How can a small helical protein hold on to a surface that is partly oily and partly charged? This site on the bacterial large ribosomal subunit protein uL10 mixes leucine, valine and methionine with arginine and glutamate. A binder has to cover the nonpolar side chains while leaving the charged ones with water or a suitable partner.

Target sequence: MPNIEEKALVVAEIKEKFQNSTGVVLADYRGLTVAQVTQLRAQLREAGVDYRVLKNTMVRRAAHEVGIEGLDGYLEGPTAVAFSADPVAPAKVLAEFLKATKVKTFAIKAGVVEGKVIDEAGVKALAELPSREVLLAQVLRGMQAPLVGMANVLQGPIRKMGYALEEVRKLKEAQA

Starting binder sequence: SEEERRRMRRMARYAARLFREALRTGDKRIGRRAFRAFRRFALEALESKNFPRYALLIAILYELAKEYAASQ

Structure prediction before any mutation:
């Protein structure tokens, strides 16, 4: 049985998942108990997130073929990938799972949003984003008062996200 | 549309610049301007059919806004 044809089908499937997803999160899944894995899969299923343990070589090939750059360095060690049509759902479910279980061995590696690779800090920032409805309410109220009430914020993620926004600006300037 | 995405990125960049300037200077007038710019961007993004495309920009601005609010 030709192993090459089976690998090509797997890569094609992963490509399709990348193409149909606006939010993707990659994680190191080591160290979860059977109960924790069951809990995580149930939470992801409820949120409509497609969670797969995938070989790094297949993910790398699929990512390159769909034009996602910058993911290769994150594809080390065991990798699980959470795919979703919702850019926030994978980040939010994984962050909430980590908060609830306090598992130290499970690690978010990276995310892919709109074809852009983001680091762990970017994934955490997405996870902390309020729902669309809550955001709309906050915007209608003028935003500043709600944010003042939530003033205790870690500073590191903001600096790294600033780099991500600058990279988008540079790309647009080069394309002009 | 591509014109929408370009405009939205420009609006997000403007709001981010204002938040960074407000953080650097402590100038509350610049901070109020930053919140108004963010509000305008967020309203348009949240009402767009292309909302998912703007989630990362919203998250960046939301974190900058929280940092500025904490500095007050």
């Amino acid at each position: 049985m030709p192993n090459i044809e089976e690998k090509a089908l797997v890569v094609a499937e992963i490509k399709e998942k990348f193409q149909n997803s606006t939010g993707v999160v990659l994680a190191d899944y080591r160290g979860l108990t059977v109960a924790q894995v069951t809990q995580l899969r149930a939470q992801l299923r409820e949120a409509g997130v497609d969670y797969r343990v995938l070989k790094n070589t297949m993910v790398r090939r699929a990512a390159h073929e769909v034009g996602i750059e910058g993911l290769d360095g994150y594809l080390e060690g065991p990798t699980a990938v959470a795919f979703s049509a919702d850019p926030v759902a994978p980040a939010k479910v994984l962050a909430e799972f980590l908060k609830a279980t306090k598992v130290k061995t499970f690690a978010i590696k990276a995310g892919v949003v709109e074809g852009k690779v983001i680091d762990e800090a970017g994934v955490k920032a997405l996870a902390e984003l309020p729902s669309r409805e809550v955001l709309l309410a906050q915007v209608l109220r003028g935003m500043q008062a709600p944010l003042v009430g939530m003033a205790n914020v870690l500073q590191g993620p903001i600096r790294k996200m600033g780099y991500a926004l600058e990279e988008v600006r540079k790309l647009k300037e080069a394309q002009a | 549309s591509e014109e929408e995405r370009r405009r939205m990125r420009r609006m997000a960049r403007y709001a981010a610049r204002l938040f960074r300037e407000a953080l650097r200077t402590g100038d509350k007038r610049i901070g109020r301007r930053a919140f108004r710019a963010f509000r305008r961007f967020a309203l348009e993004a949240l009402e767009s059919k292309n909302f998912p495309r703007y989630a990362l920009l919203i998250a960046i601005l939301y974190e900058l806004a929280k940092e500025y609010a904490a500095s007050q």

All structures and effects on binding described here come from computer prediction, and none has been measured. Each trial alters the running best, initially the starting binder, and is compared with it. Replacements are always in the binder, and every residue numbered above 72 belongs to the target.

Q: What happens with A59→F + Y62→I, both in the binder's third helix?

A: Predicted binding is weaker, and the starting binder stays. A59 rests against the target's L126, while Y62 lies across L129, P130, L135 and L147 and hydrogen-bonds to Q138. The variant cannot be placed reliably, so its contacts are unknown. Phenylalanine may crowd the space alanine occupies, and isoleucine lacks tyrosine's reach and hydroxyl. Either could be responsible.

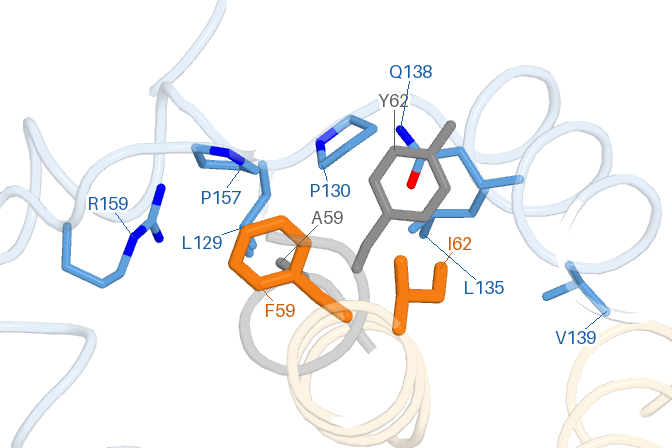
A59→F + Y62→I near the target's L129, P130, L135 and Q138, with old side chains gray, new ones orange and target residues blue. Only one of the repeated predictions is pictured each time, with dashes for its possible hydrogen bonds; the discussion ignores those that don't recur across predictions.

Q: How does F38→N in the second helix + S48→K in the following loop fare?

A: The pair is expected to reduce affinity sharply and is dropped. F38 lies against the target's M143, and S48 only grazes R132. No dependable bound arrangement emerges for the variant. Asparagine removes a nonpolar ring, and lysine brings a positive charge near an arginine, so both are plausible liabilities.

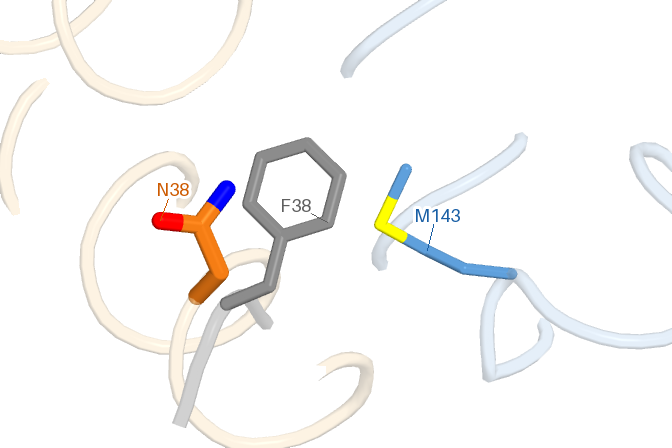
F38→N beside the target's M143.

Q: What follows from A12→P in the first helix + L56→H in the third?

A: The variant has weaker predicted binding and is set aside. A12 has no lasting contact with the target, but proline can disrupt a helix. L56 nestles against the target's V113 and I118, which probably suit leucine better than a polar ring. With the variant's placement uncertain, harm to the fold cannot be separated from harm to the interface.

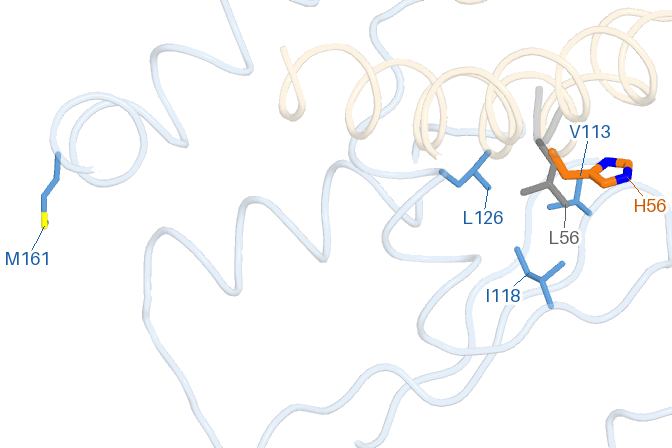
L56→H among the target's V113, I118 and L126.

Q: What is the effect of E44→R + E47→L in the second helix + F51→Y in the third?

A: Predicted binding is stronger, and all three replacements enter the running best. E47 only brushes the target's R132, whereas L47 settles against L136, giving that leucine a nonpolar partner. Y51 leans on R132 as F51 does, and position 44 has no regular target contact in either form. The binder also shifts, adding a backbone hydrogen bond between S48 and the target's R132 and a contact between A59 and L129. L47 offers the most visible explanation, but its share is not isolated.

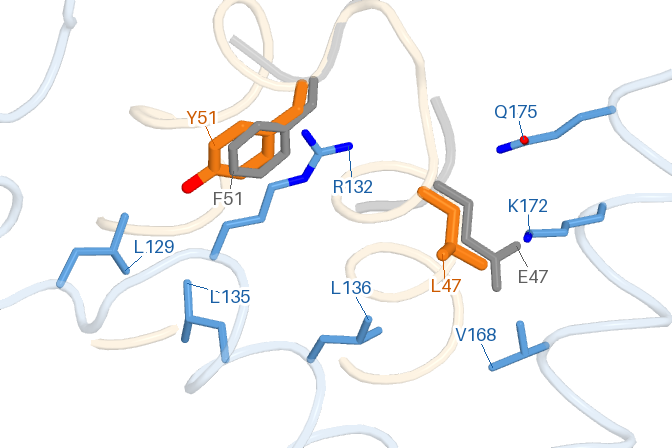
E47→L + F51→Y near the target's R132, L135 and L136.

Q: What does A42→V + L46→D do in the second helix?

A: Predicted binding is much weaker, so neither is kept. V42 makes fuller contact with the target's V139 than alanine does. L46 fits against R132, L135 and L136, with a backbone hydrogen bond to R132. D46 forms a salt bridge with R132 and still touches L136, but gives up L135 and that hydrogen bond. The binder moves, also losing the L47 contact with L136 and the S48 hydrogen bond. A new salt bridge apparently cannot make up for the disturbed fit.

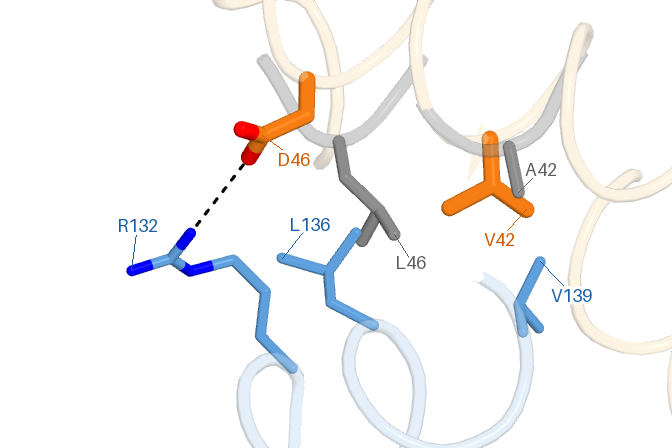
A42→V + L46→D with the target's R132, L136 and V139.

Q: How does the binder respond to L43→A in the second helix + Y62→S in the third?

A: A large drop in affinity is predicted, and the running best stands. L43 covers the target's V139, while Y62 spans L129, P130 and L135 and bonds to Q138. The variant has no trustworthy placement. Both replacements shorten the side chain and probably leave nonpolar surface uncovered. Serine has a hydroxyl, but cannot reproduce tyrosine's broad ring.

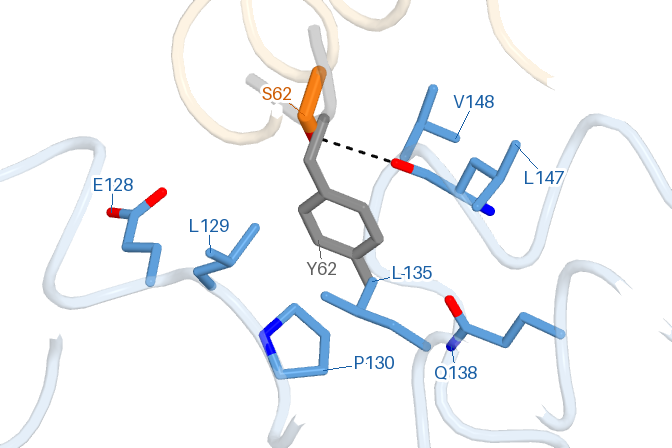
Y62→S near the target's L129, P130, L135 and Q138.

Q: What comes of R39→N in the second helix + Y51→R in the third?

A: This combination is expected to reduce affinity and is not retained. R39 hydrogen-bonds to the backbone of the target's V139, whereas N39 simply rests against that residue. R51 still contacts the target's R132, but now sets two positive charges close together. The binder shifts and loses the S48 hydrogen bond. Repulsion and lost hydrogen bonds may both contribute.

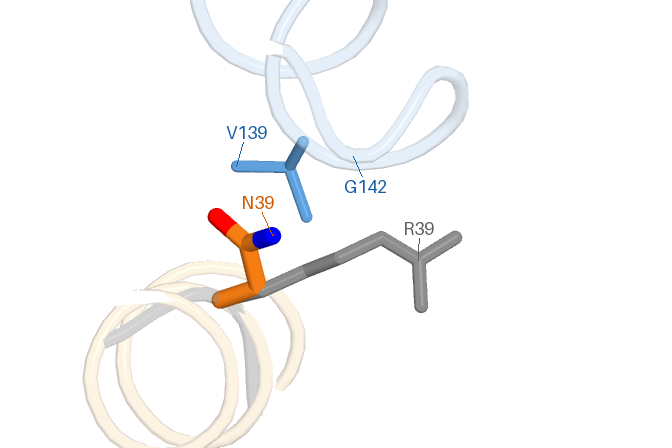
R39→N beside the target's V139 and G142.

Q: What about L46→V + L47→A, neighbors in the second helix?

A: Predicted binding becomes far weaker, and both leucines stay. Together they cover the target's R132, L135 and L136, and the variant finds no convincing position. Valine and alanine are also nonpolar, which suggests that reach matters here as well as oiliness. Valine is also less suited to a helix than leucine.

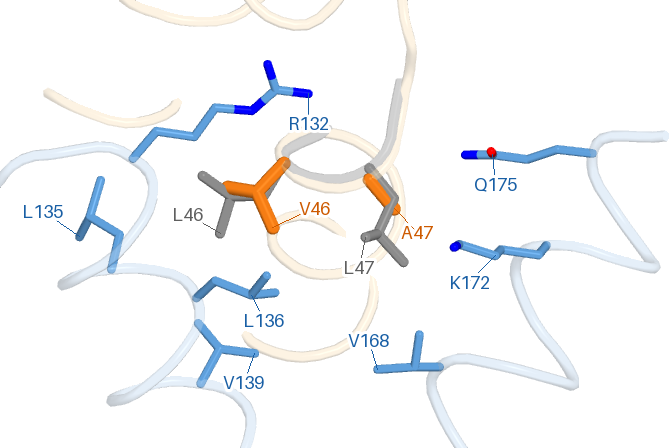
L46→V + L47→A near the target's R132, L135 and L136.

Q: Where does A55→F + L56→F, in the third helix, lead?

A: The pair is expected to reduce affinity greatly and is discarded. A55 sits against the target's P87, and L56 against V113 and I118. Where the variant would sit is unclear. Two adjacent, rigid rings may be too bulky for this surface, even though their nonpolar character matches it.

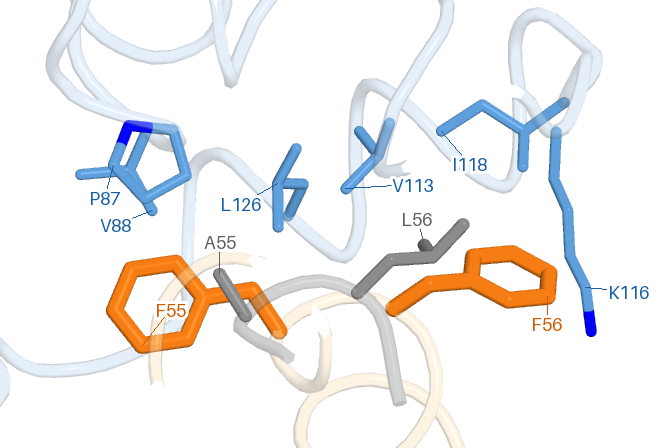
A55→F + L56→F among the target's P87, V88, V113 and I118.

Q: What results from L47→G in the second helix + L56→K in the third?

A: Much weaker binding is predicted, leaving the running best unchanged. The variant's contacts cannot be read reliably. Glycine removes the side chain that meets the target's L136 and tends to loosen helices, while lysine brings a charge to the spot facing V113 and I118. Histidine, phenylalanine and lysine at binder position 56 have now all accompanied predicted losses, hinting that both shape and polarity matter, although none is tested alone.

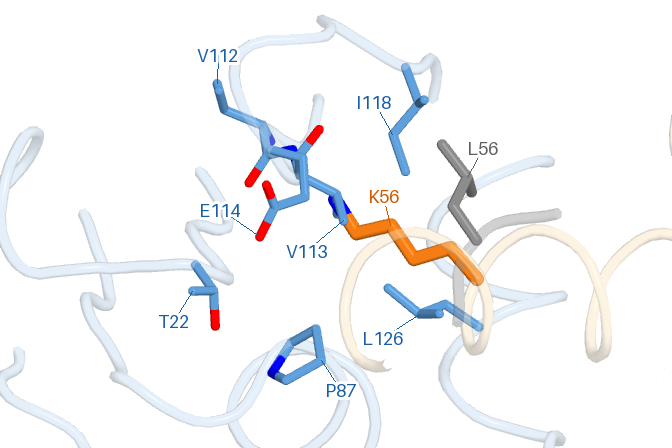
L56→K near the target's V113, E114, I118 and L126.

Q: How does L46→Y in the second helix + R53→E in the third compare?

A: Predicted binding is far weaker, and the pair is left behind. R53 forms a salt bridge with the target's E114, so glutamate would turn attraction into repulsion. Tyrosine may also fit poorly where L46 meets R132, L135 and L136. Both explanations are inferences, since no settled arrangement is found for the variant.

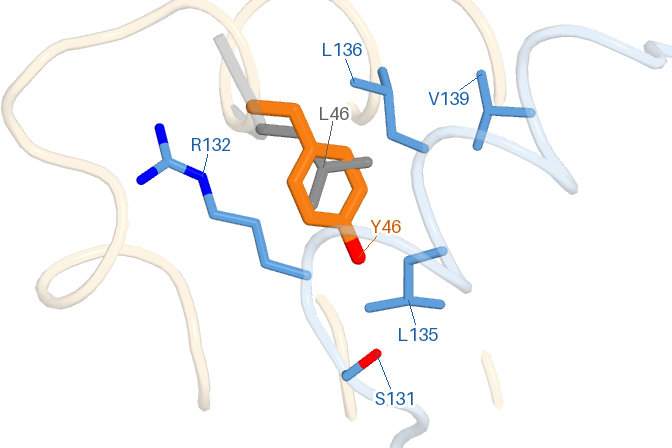
L46→Y beside the target's R132, L135 and L136.

Q: What happens with L43→V in the second helix + Y51→F in the third?

A: These replacements are expected to reduce affinity, so L43 and Y51 remain. The binder shifts, and the shorter V43 hardly reaches the target's V139, which L43 contacts well. F51 keeps tyrosine's contact with R132. Lost reach at position 43 is the more visible cause, but the missing hydroxyl at 51 could matter too.

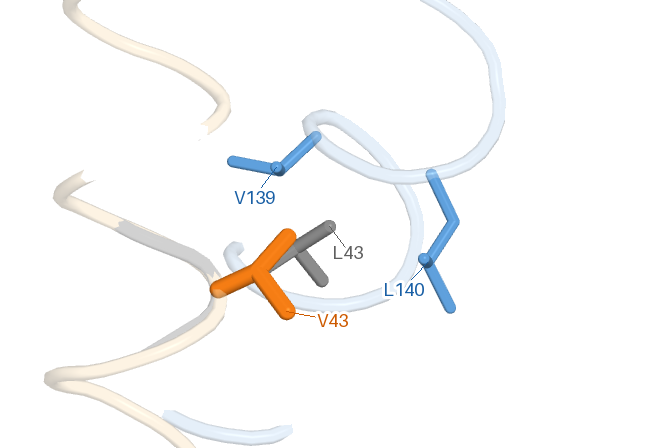
L43→V next to the target's V139 and L140.

Q: What is the outcome of L46→M in the second helix + A55→I in the third?

A: Predicted binding is weaker, and neither is adopted. M46 keeps the backbone hydrogen bond to the target's R132 and the contacts with L135 and L136, but trades packing against R132 for V139. I55 extends beyond P87 to V88, L126 and L129. As the binder shifts, its P52 moves from P87 to E114 and L56 reaches L126, while L47 leaves L136 and the S48 hydrogen bond disappears. New contacts seem to come at the expense of the fit elsewhere.

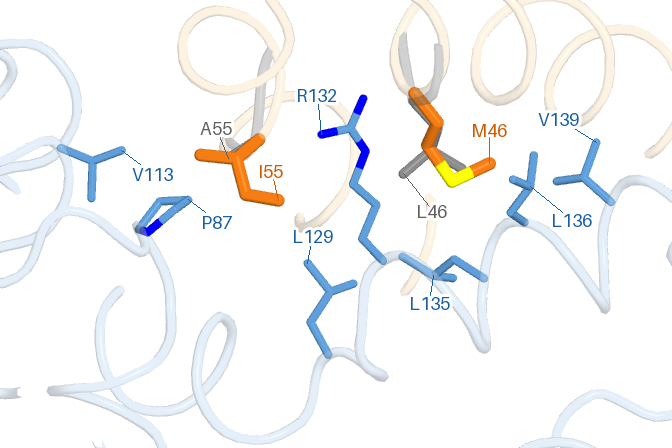
L46→M + A55→I with the target's P87, L129, R132, L135, L136 and V139.

Q: What does R39→Y in the second helix + P52→N in the third bring?

A: The pair is expected to enhance affinity, and both join the running best. Y39 gives up arginine's hydrogen bond to the target's V139 backbone and instead lies across V139, G142 and M143. Glycine has no side chain, which may leave room for a flat ring that the asparagine tried earlier cannot supply. N52 keeps proline's contact with P87. Elsewhere, L56 gains the target's L126 and L43 leaves V139. Broader coverage by Y39 is a reasonable explanation, though N52 may contribute.

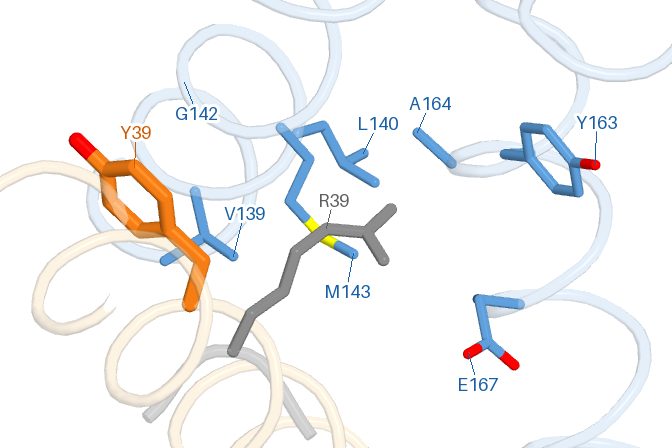
R39→Y near the target's V139, G142 and M143.

Q: How does L46→M in the second helix + A59→N in the third turn out?

A: A steep fall in affinity is predicted, and the running best holds. L46 normally meets the target's R132, L135 and L136, and A59 now tucks against A125, L126 and L129. The variant cannot be positioned with confidence. Asparagine, like phenylalanine earlier, may be too large for alanine's niche, and it is polar as well. Because the earlier M46 variant keeps a defined position, suspicion falls on N59, although the surrounding sequence differs.

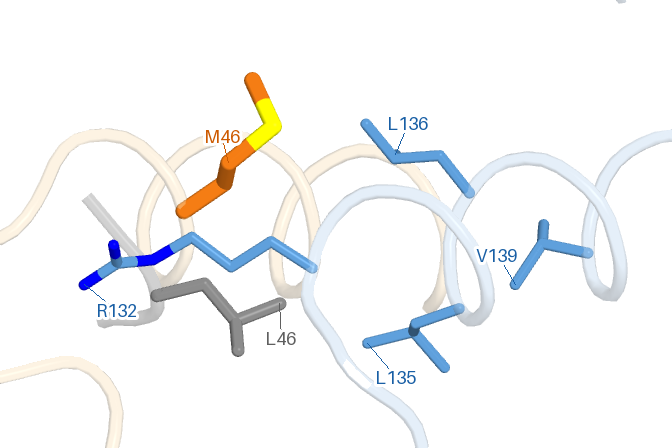
L46→M beside the target's R132, L135, L136 and V139.

Q: What follows from F38→Y in the second helix + I58→L in the third?

A: Predicted binding is stronger, and both are carried forward. By now F38 has no persistent target contact, and Y38 only skims L135. I58 lightly touches the target's L129 and L135, whereas L58 sits properly against L129, perhaps because leucine branches farther from the backbone. Y62 loses its hydrogen bond to Q138, so that bond appears dispensable. These modest contact changes do not fully explain the gain.

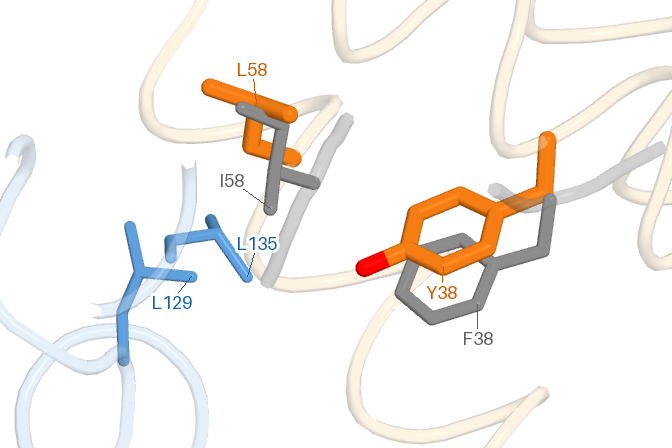
F38→Y + I58→L near the target's L129 and L135.

The best design overall carries F38→Y + R39→Y + E44→R + E47→L + F51→Y + P52→N + I58→L. Its predicted binding is far stronger than the starting binder's, and its interface is modelled with confidence.

Final binder sequence: SEEERRRMRRMARYAARLFREALRTGDKRIGRRAFRAYYRFALRALLSKNYNRYALLLAILYELAKEYAASQ

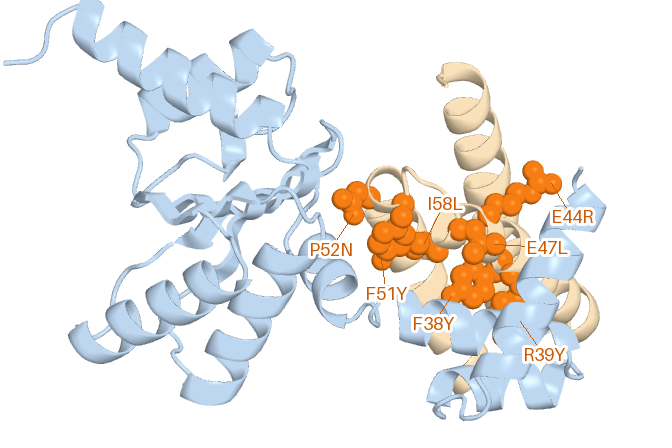
The final complex, with the target pale blue, the binder pale orange and side chains that differ from the start shown as orange spheres.

The predictions favor a closely fitted, largely nonpolar face on the binder's second and third helices, though combined replacements make each position's preference an inference. Leucines at binder positions 46 and 47 cover the target's R132, L135 and L136. L56 meets I118 and L126, L58 meets L129, and L43 ends up against M143 and L171. Aromatic rings suit the broader surfaces: Y39 over the target's V139, G142, M143 and M150, Y51 against R132, and Y62 over L129, P130 and L135. Small alanines are favored at 55, facing P87, and at 59, facing A125, L126 and L129.

Polar contacts complete the modelled interface. The binder's L46 and S48 make backbone hydrogen bonds with the target's R132, and N52 bonds to the backbone of A85. The binder's R5 and R53 meet the target's E114, and K66 pairs with E128.

The predictions argue against shortening binder residues 43, 46, 47 or 62, enlarging 55 or 59, and swapping leucine at 46 or 56 for a ring or a charge. They also discourage adding positive charge near the target's R132 or negative charge near E114.